Designing a nanobody against an ArsR-type helix-turn-helix protein

The target is an HTH arsR-type domain-containing protein from Caldisericota, possibly one domain of a longer chain.

Target sequence: MKEAKEVFNVLSSELSIRILRLVVGRGEPVCVCEFATALERPSYEISKSLKQLRKISFLCSKRRGKYNYYSVQKINDAAKAVVFDVVAKLKDEIFKEDLNRFVKEVCSVKKR

The binder is a 112-residue nanobody, numbered sequentially along its chain.

Starting sequence: EVQLVESGGGLVQAGGSLRLSCVASGIDVSTSSLAWYRQPPGNERDWVATILLDEIMYADSVKGRFTVSRDNAKNTLYLQMNSLEPEDTATYYCWDVIKQIWGQGTLVTVSS

Modelled complex:
Amino acid sequence: MKEAKEVFNVLSSELSIRILRLVVGRGEPVCVCEFATALERPSYEISKSLKQLRKISFLCSKRRGKYNYYSVQKINDAAKAVVFDVVAKLKDEIFKEDLNRFVKEVCSVKKR
Amino acid sequence: EVQLVESGGGLVQAGGSLRLSCVASGIDVSTSSLAWYRQPPGNERDWVATILLDEIMYADSVKGRFTVSRDNAKNTLYLQMNSLEPEDTATYYCWDVIKQIWGQGTLVTVSS
Repeated sequence: MKEAKEVFNVLSSELSIRILRLVVGRGEPVCVCEFATALERPSYEISKSLKQLRKISFLCSKRRGKYNYYSVQKINDAAKAVVFDVVAKLKDEIFKEDLNRFVKEVCSVKKR
Repeated sequence: EVQLVESGGGLVQAGGSLRLSCVASGIDVSTSSLAWYRQPPGNERDWVATILLDEIMYADSVKGRFTVSRDNAKNTLYLQMNSLEPEDTATYYCWDVIKQIWGQGTLVTVSS
């Protein structure tokens, strides 16, 4: 019961849902700076949501240079997979707007 | 059981076109989140395109040359590849983003 409650608590966040939709749509790993640009939110809010999404095993991360990049984690739990599928089927114009704002390699530029 | 079967690969001259098919069973292509990936010889799999509901996203390297479409009656996802270059040589895979199931792949060879 506690694990299921945690999943739904994390997904009650608009920001968490938008992060998932962006990662599903992009097919390539995404860094914090790229999320911040696309979602128009501060990096500290992005990082907090990413930590929660990793804790429920929806995302995984890999370090590349100075930055962590995030991608969809393989979901072996059947119930979690169904919940993730529901998120992928939500309809809202904000998801399209987020994708339109996405700029690749923002983290690399910010290195300067 | 979810199964994805790619076909339509082959040998084509640079500048030519091919259409790949991914026939699905155990899922409904009209409501699924599906993607195309490709693996060049000796390299990692690269993202090509994702279809998520009514939204289609392309990797920069194929944008303008490749088009994703669905035929819901045939439960099939297509990848139309135009203006092919030798760098497009790869095994092309269909991927269910949520179920995390790969097809077996279809080989595309682009000769100069």

The site includes target helix residues R21, V24, G25, F84, D85, A88, K89, K96 and L99, strand residue V72, and loop residues R26 to E28, Q73, K74 and K91. The nanobody meets it with CDR2, CDR3 and framework residues Y37 and W47. All structures and effects on binding here are computed, and none has been measured. Each step edits the parent sequence, meaning the best design so far.

Step 1 makes L53K and M57L in CDR2. L53 rests against target K89 and K91, and M57 against target G25 and L99. The pair is predicted to be very harmful, and no reliable complex emerges. A lysine facing two lysines may be repelled, though M57L could also contribute.

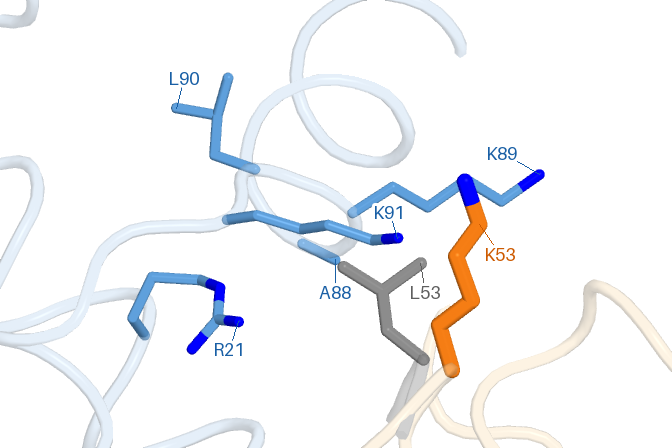
L53K near target K89 and K91, with the old side chain gray, the new one orange and target residues blue. In every panel, a dashed line is a polar contact in that particular model; the text follows the consensus of the predictions, so the two can differ.

Step 2 combines L53M with I98F in CDR3, where the isoleucine lies on target F84 and D85. The variant underperforms badly in silico, with no dependable binding mode. The phenyl ring may be too large for this helix face, but neither edit is tested alone.

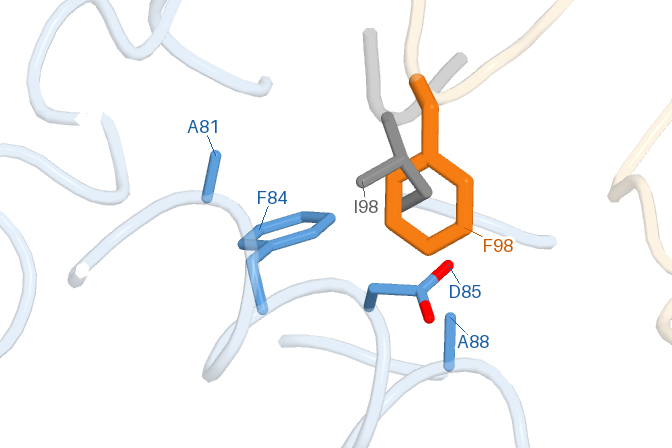
I98F near target F84, D85 and A88.

Step 3 makes the single CDR2 edit T50M, at a residue touching target G25. It is predicted to be severely harmful, leaving the nanobody's placement uncertain. Glycine lets a partner approach the backbone closely, so there is probably little room for methionine.

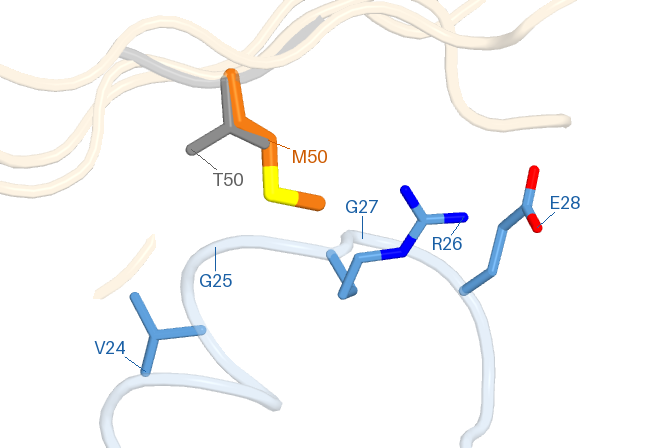
T50M laid onto the parent's pose, near target V24, G25 and R26.

Step 4 introduces T50D and L52D, replacing the threonine on target G25 and a CDR2 leucine on target V24 and A88. This design falls far below the parent sequence in silico and has no credible pose. Burying carboxylates against a nonpolar patch would cost them their hydration, a plausible cause.

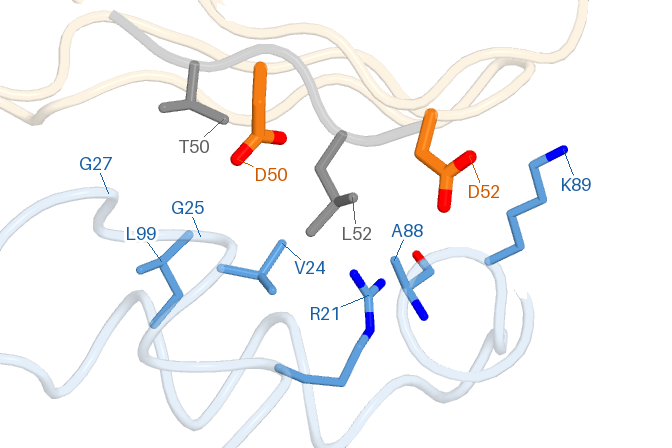
T50D and L52D near target V24, G25 and A88.

Step 5 pairs T50R with L53T, changing the residues on target G25 and on target K89 and K91. The predicted harm is large, and the complex is again poorly defined. Arginine probably overfills the space at position 50, although L53T may share the blame.

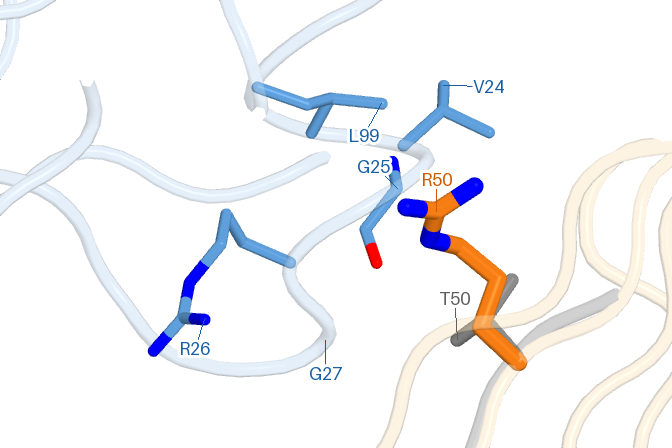
T50R laid onto the parent's pose, near target G25 and R26.

Step 6 makes Q100R in CDR3. The glutamine hydrogen-bonds to the backbone of target Q73 and K74 and leans on K74. The edit is predicted to be harmless but brings no gain. Arginine keeps the K74 contact and bonds to the backbone of target V72, suggesting that either long hydrogen-bond donor can serve. The parent sequence stays.

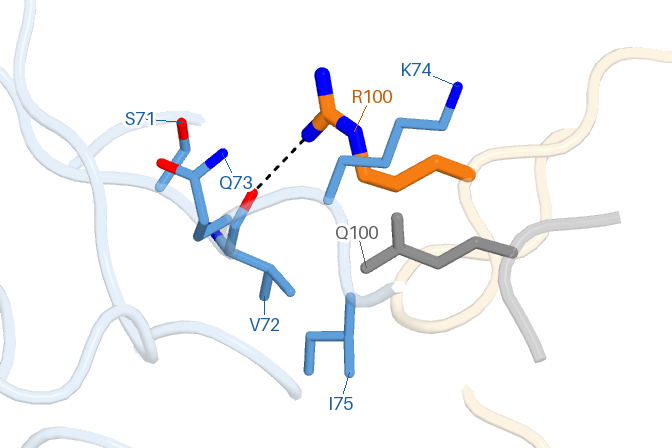
Q100R near target V72, Q73 and K74.

Step 7 tries V97M, at a CDR3 valine that meets target V24. It underperforms in silico. Methionine still reaches V24, but binder T50 loses target G25, so the longer side chain may push the neighbouring surfaces apart.

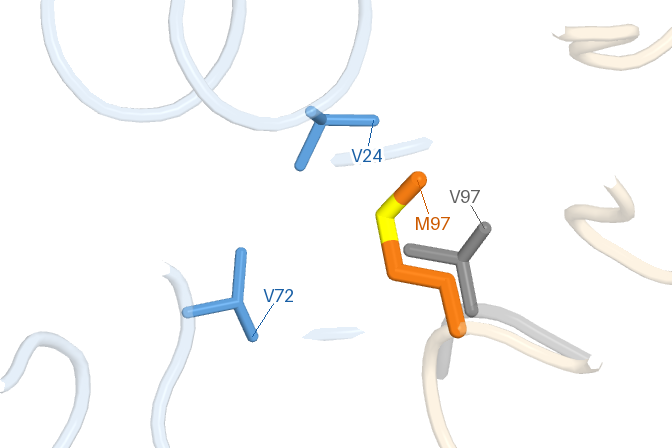
V97M near target V24 and V72.

Step 8 makes L52P and E55L in CDR2, where L52 covers target V24 and A88 and E55 lies along target K96. Together they are predicted to be harmful. L55 touches target K96, L99 and N100, and binder D54 gains a salt bridge to target R21 and contact with K96. However, P52 makes no lasting contact and binder L53 leaves target K91. The lost cover on V24 may outweigh the additions.

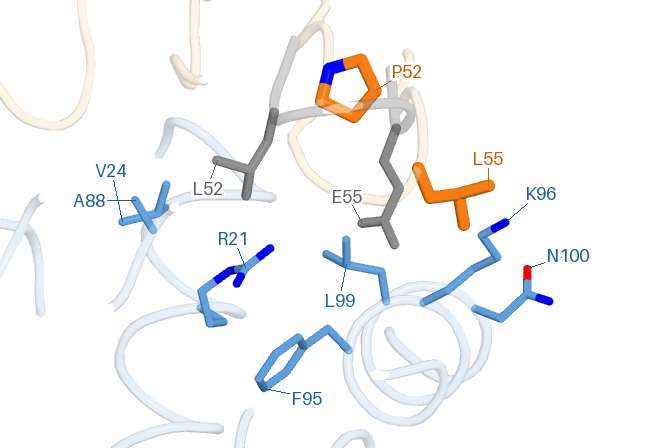
L52P and E55L near target V24, A88, K96 and L99.

Step 9 combines T31D in CDR1, where threonine only grazes target K89, with L53N at the leucine against target K89 and K91. The result is level with the parent sequence in silico, and neither edit is kept. D31 forms a salt bridge with K89, and N53 hydrogen-bonds to the backbone of target A88 and L90. These bonds may only repay the lost packing and displaced water.

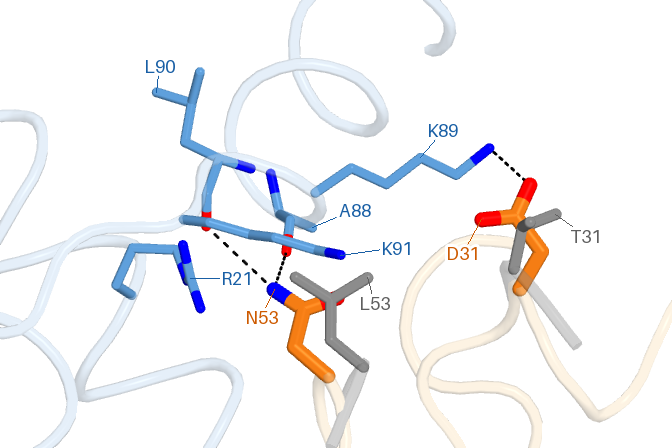
T31D and L53N near target A88, K89 and L90.

Step 10 applies T50Y and L52E to the residues over target G25, V24 and A88. The variant underperforms by a wide margin in silico and cannot be placed with confidence. A bulky ring and a buried charge could each disrupt this close fit.

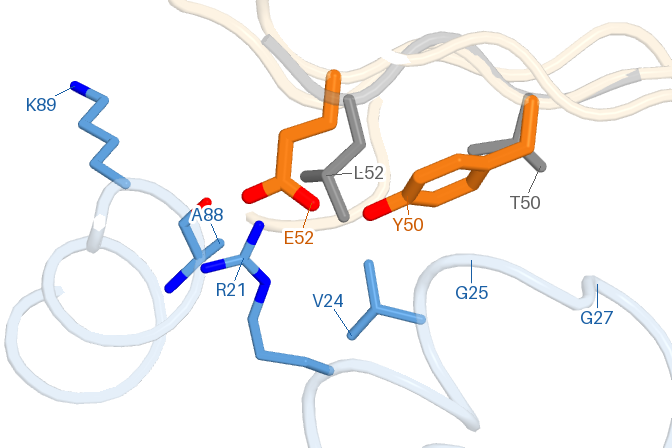
T50Y and L52E laid onto the parent's pose, near target V24, G25 and A88.

Step 11 makes L52F and V97S, changing both residues that flank target V24. The combination is predicted to be harmful. F52 touches target R21 in place of V24 and A88, S97 scarcely reaches V24, and binder T50 loses target G25. Leaving V24 largely uncovered is the likely cost.

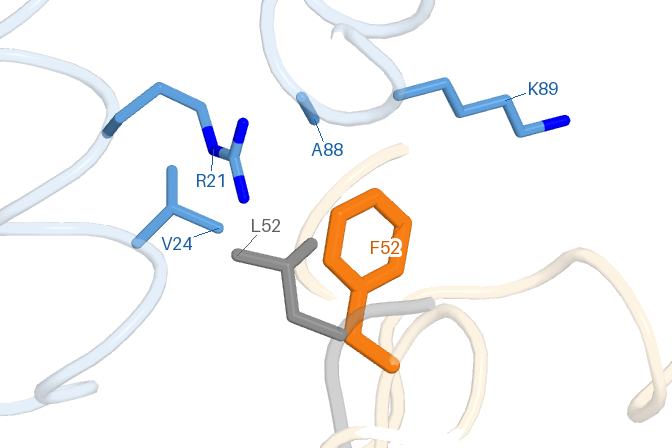
L52F near target R21, V24 and A88.

Step 12 pairs L53G with E55Y, replacing the side chains on target K89, K91 and K96. It is predicted to be very harmful and yields no trustworthy pose. Glycine may loosen CDR2, while tyrosine removes a negative charge from a basic neighbourhood.

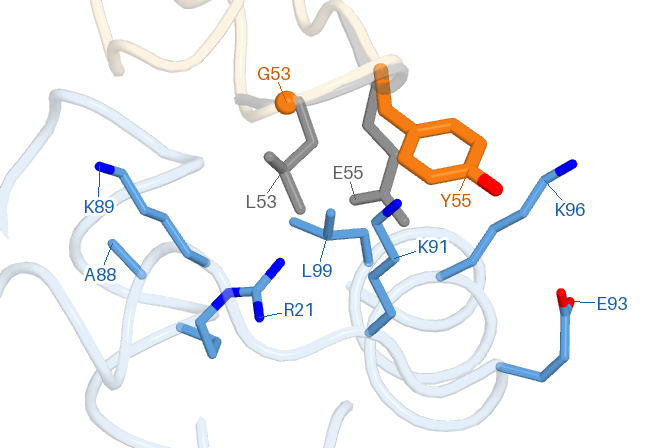
L53G and E55Y laid onto the parent's pose, near target K89, K91 and K96.

Step 13 makes S32A and M57N. S32, in CDR1, has no regular target contact, while M57 lies on target G25 and L99. The variant outperforms in silico and becomes the parent sequence. A32 stays clear of the target, and N57 only brushes G25 and L99. Elsewhere, binder T31 gains a backbone hydrogen bond to target K89, and binder D54 and E55 form salt bridges with target K91 and R21, respectively. Binder T50, L53 and E55 lose their packing on target G25, K91 and K96. The loops may have settled into a better fit, but neither edit can be credited alone.

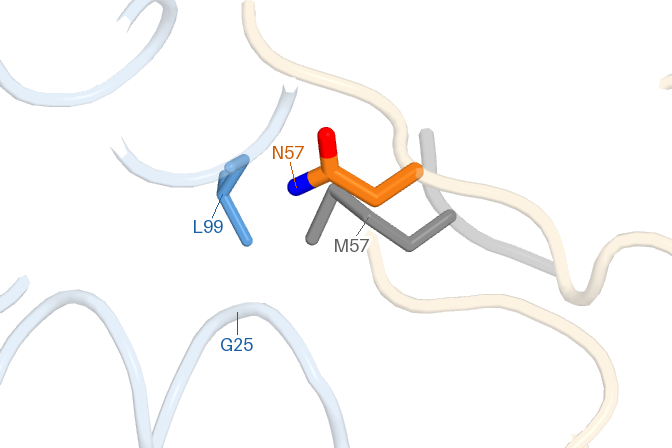
M57N near target G25 and L99.

Step 14 introduces L52V and L53Q, at leucines now touching target V24 and K89, respectively. The pair is predicted to be helpful and is carried forward. Both contacts persist and binder T50 regains target G25, although the hydrogen bonds from binder T31 to target K89 and binder Q100 to target Q73 disappear. Valine may allow a closer approach, and glutamine may better suit the exposed lysine.

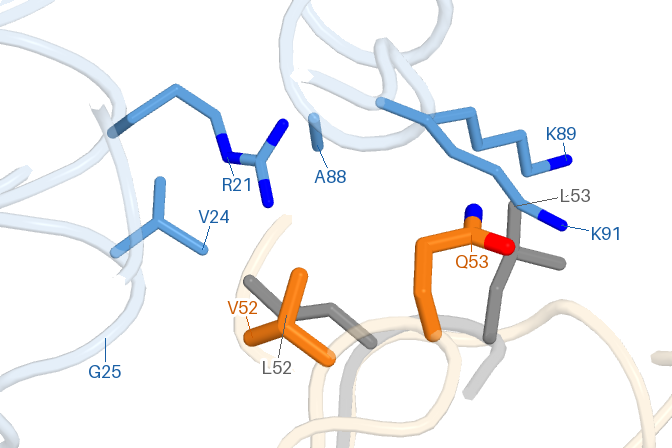
L52V and L53Q near target V24, G25 and K89.

Step 15 makes E55D, at a glutamate that in the current parent sequence rests on target K96. The edit outperforms in silico and is retained. Aspartate touches the same lysine, so the contacts do not explain the gain. A shorter acid may hold its charge there with less loss of flexibility.

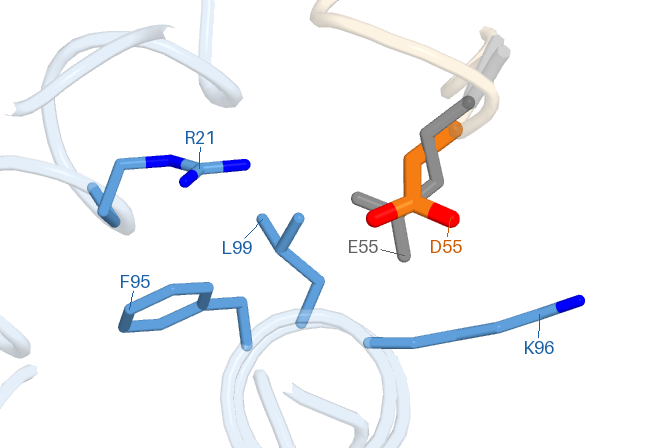
E55D near target R21, K96 and L99.

Step 16 tries V52L and V97I, enlarging both valines against target V24. The design underperforms in silico. Both contacts remain, binder D55 gains a salt bridge to target R21, and binder Q100 recovers its hydrogen bond to target Q73. These contacts do not account for the decline, though crowding around V24 might.

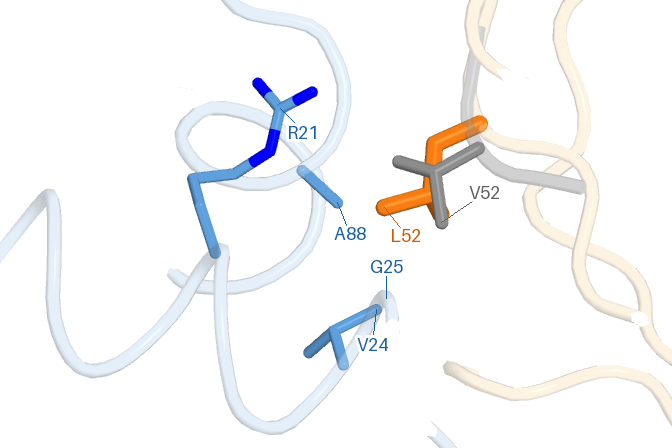
V52L near target V24 and A88.

Step 17 makes T50P and N57P, at residues touching target G25 and L99. The prediction is that they are highly harmful, with no well-defined complex. Proline restricts the backbone and lacks an amide hydrogen, so it may distort the strands supporting CDR2.

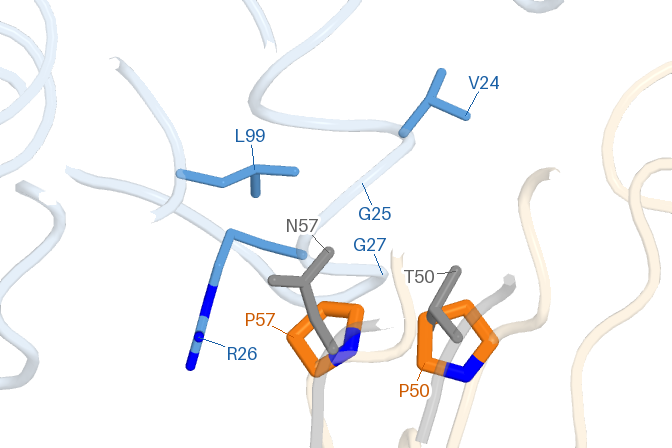
T50P and N57P near target G25 and L99.

The best design is that of step 15, carrying S32A, L52V, L53Q, E55D and M57N. It far outperforms the start in silico, and its interface is predicted with confidence.

Final sequence: EVQLVESGGGLVQAGGSLRLSCVASGIDVSTASLAWYRQPPGNERDWVATIVQDDINYADSVKGRFTVSRDNAKNTLYLQMNSLEPEDTATYYCWDVIKQIWGQGTLVTVSS

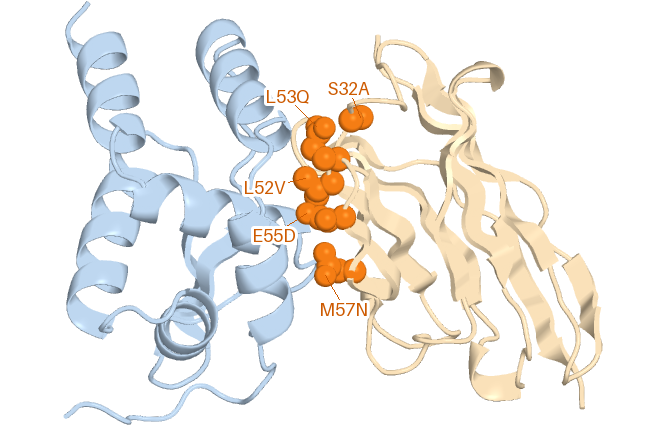
The final complex, with the target pale blue, the binder pale orange and side chains that differ from the start as orange spheres.

The predictions favor a compact centre, with binder T50 against target G25 and valines at binder 52 and 97 around target V24. Binder Y37 bonds to the backbone of target G27, W47 covers target R26 to E28, and I98 lies on target F84 and A88. Framework positions 37 and 47 are never varied, so their preferences are unknown.

Around that centre, the favored binder side chains are polar: T31 and Q53 against target K89, a short acid at 55 beside target K96, N57 by target L99, and glutamine or arginine at 100 for the target backbone at V72 to K74. The predictions argue against bulk at 50 or 97 and, less directly because the edits are paired, against charge or proline at 50 or 52, an aromatic ring at 52 or 98, and lysine or glycine at 53. Added salt bridges do not by themselves improve predicted binding, and a close fit over target V24 and G25 appears to matter more.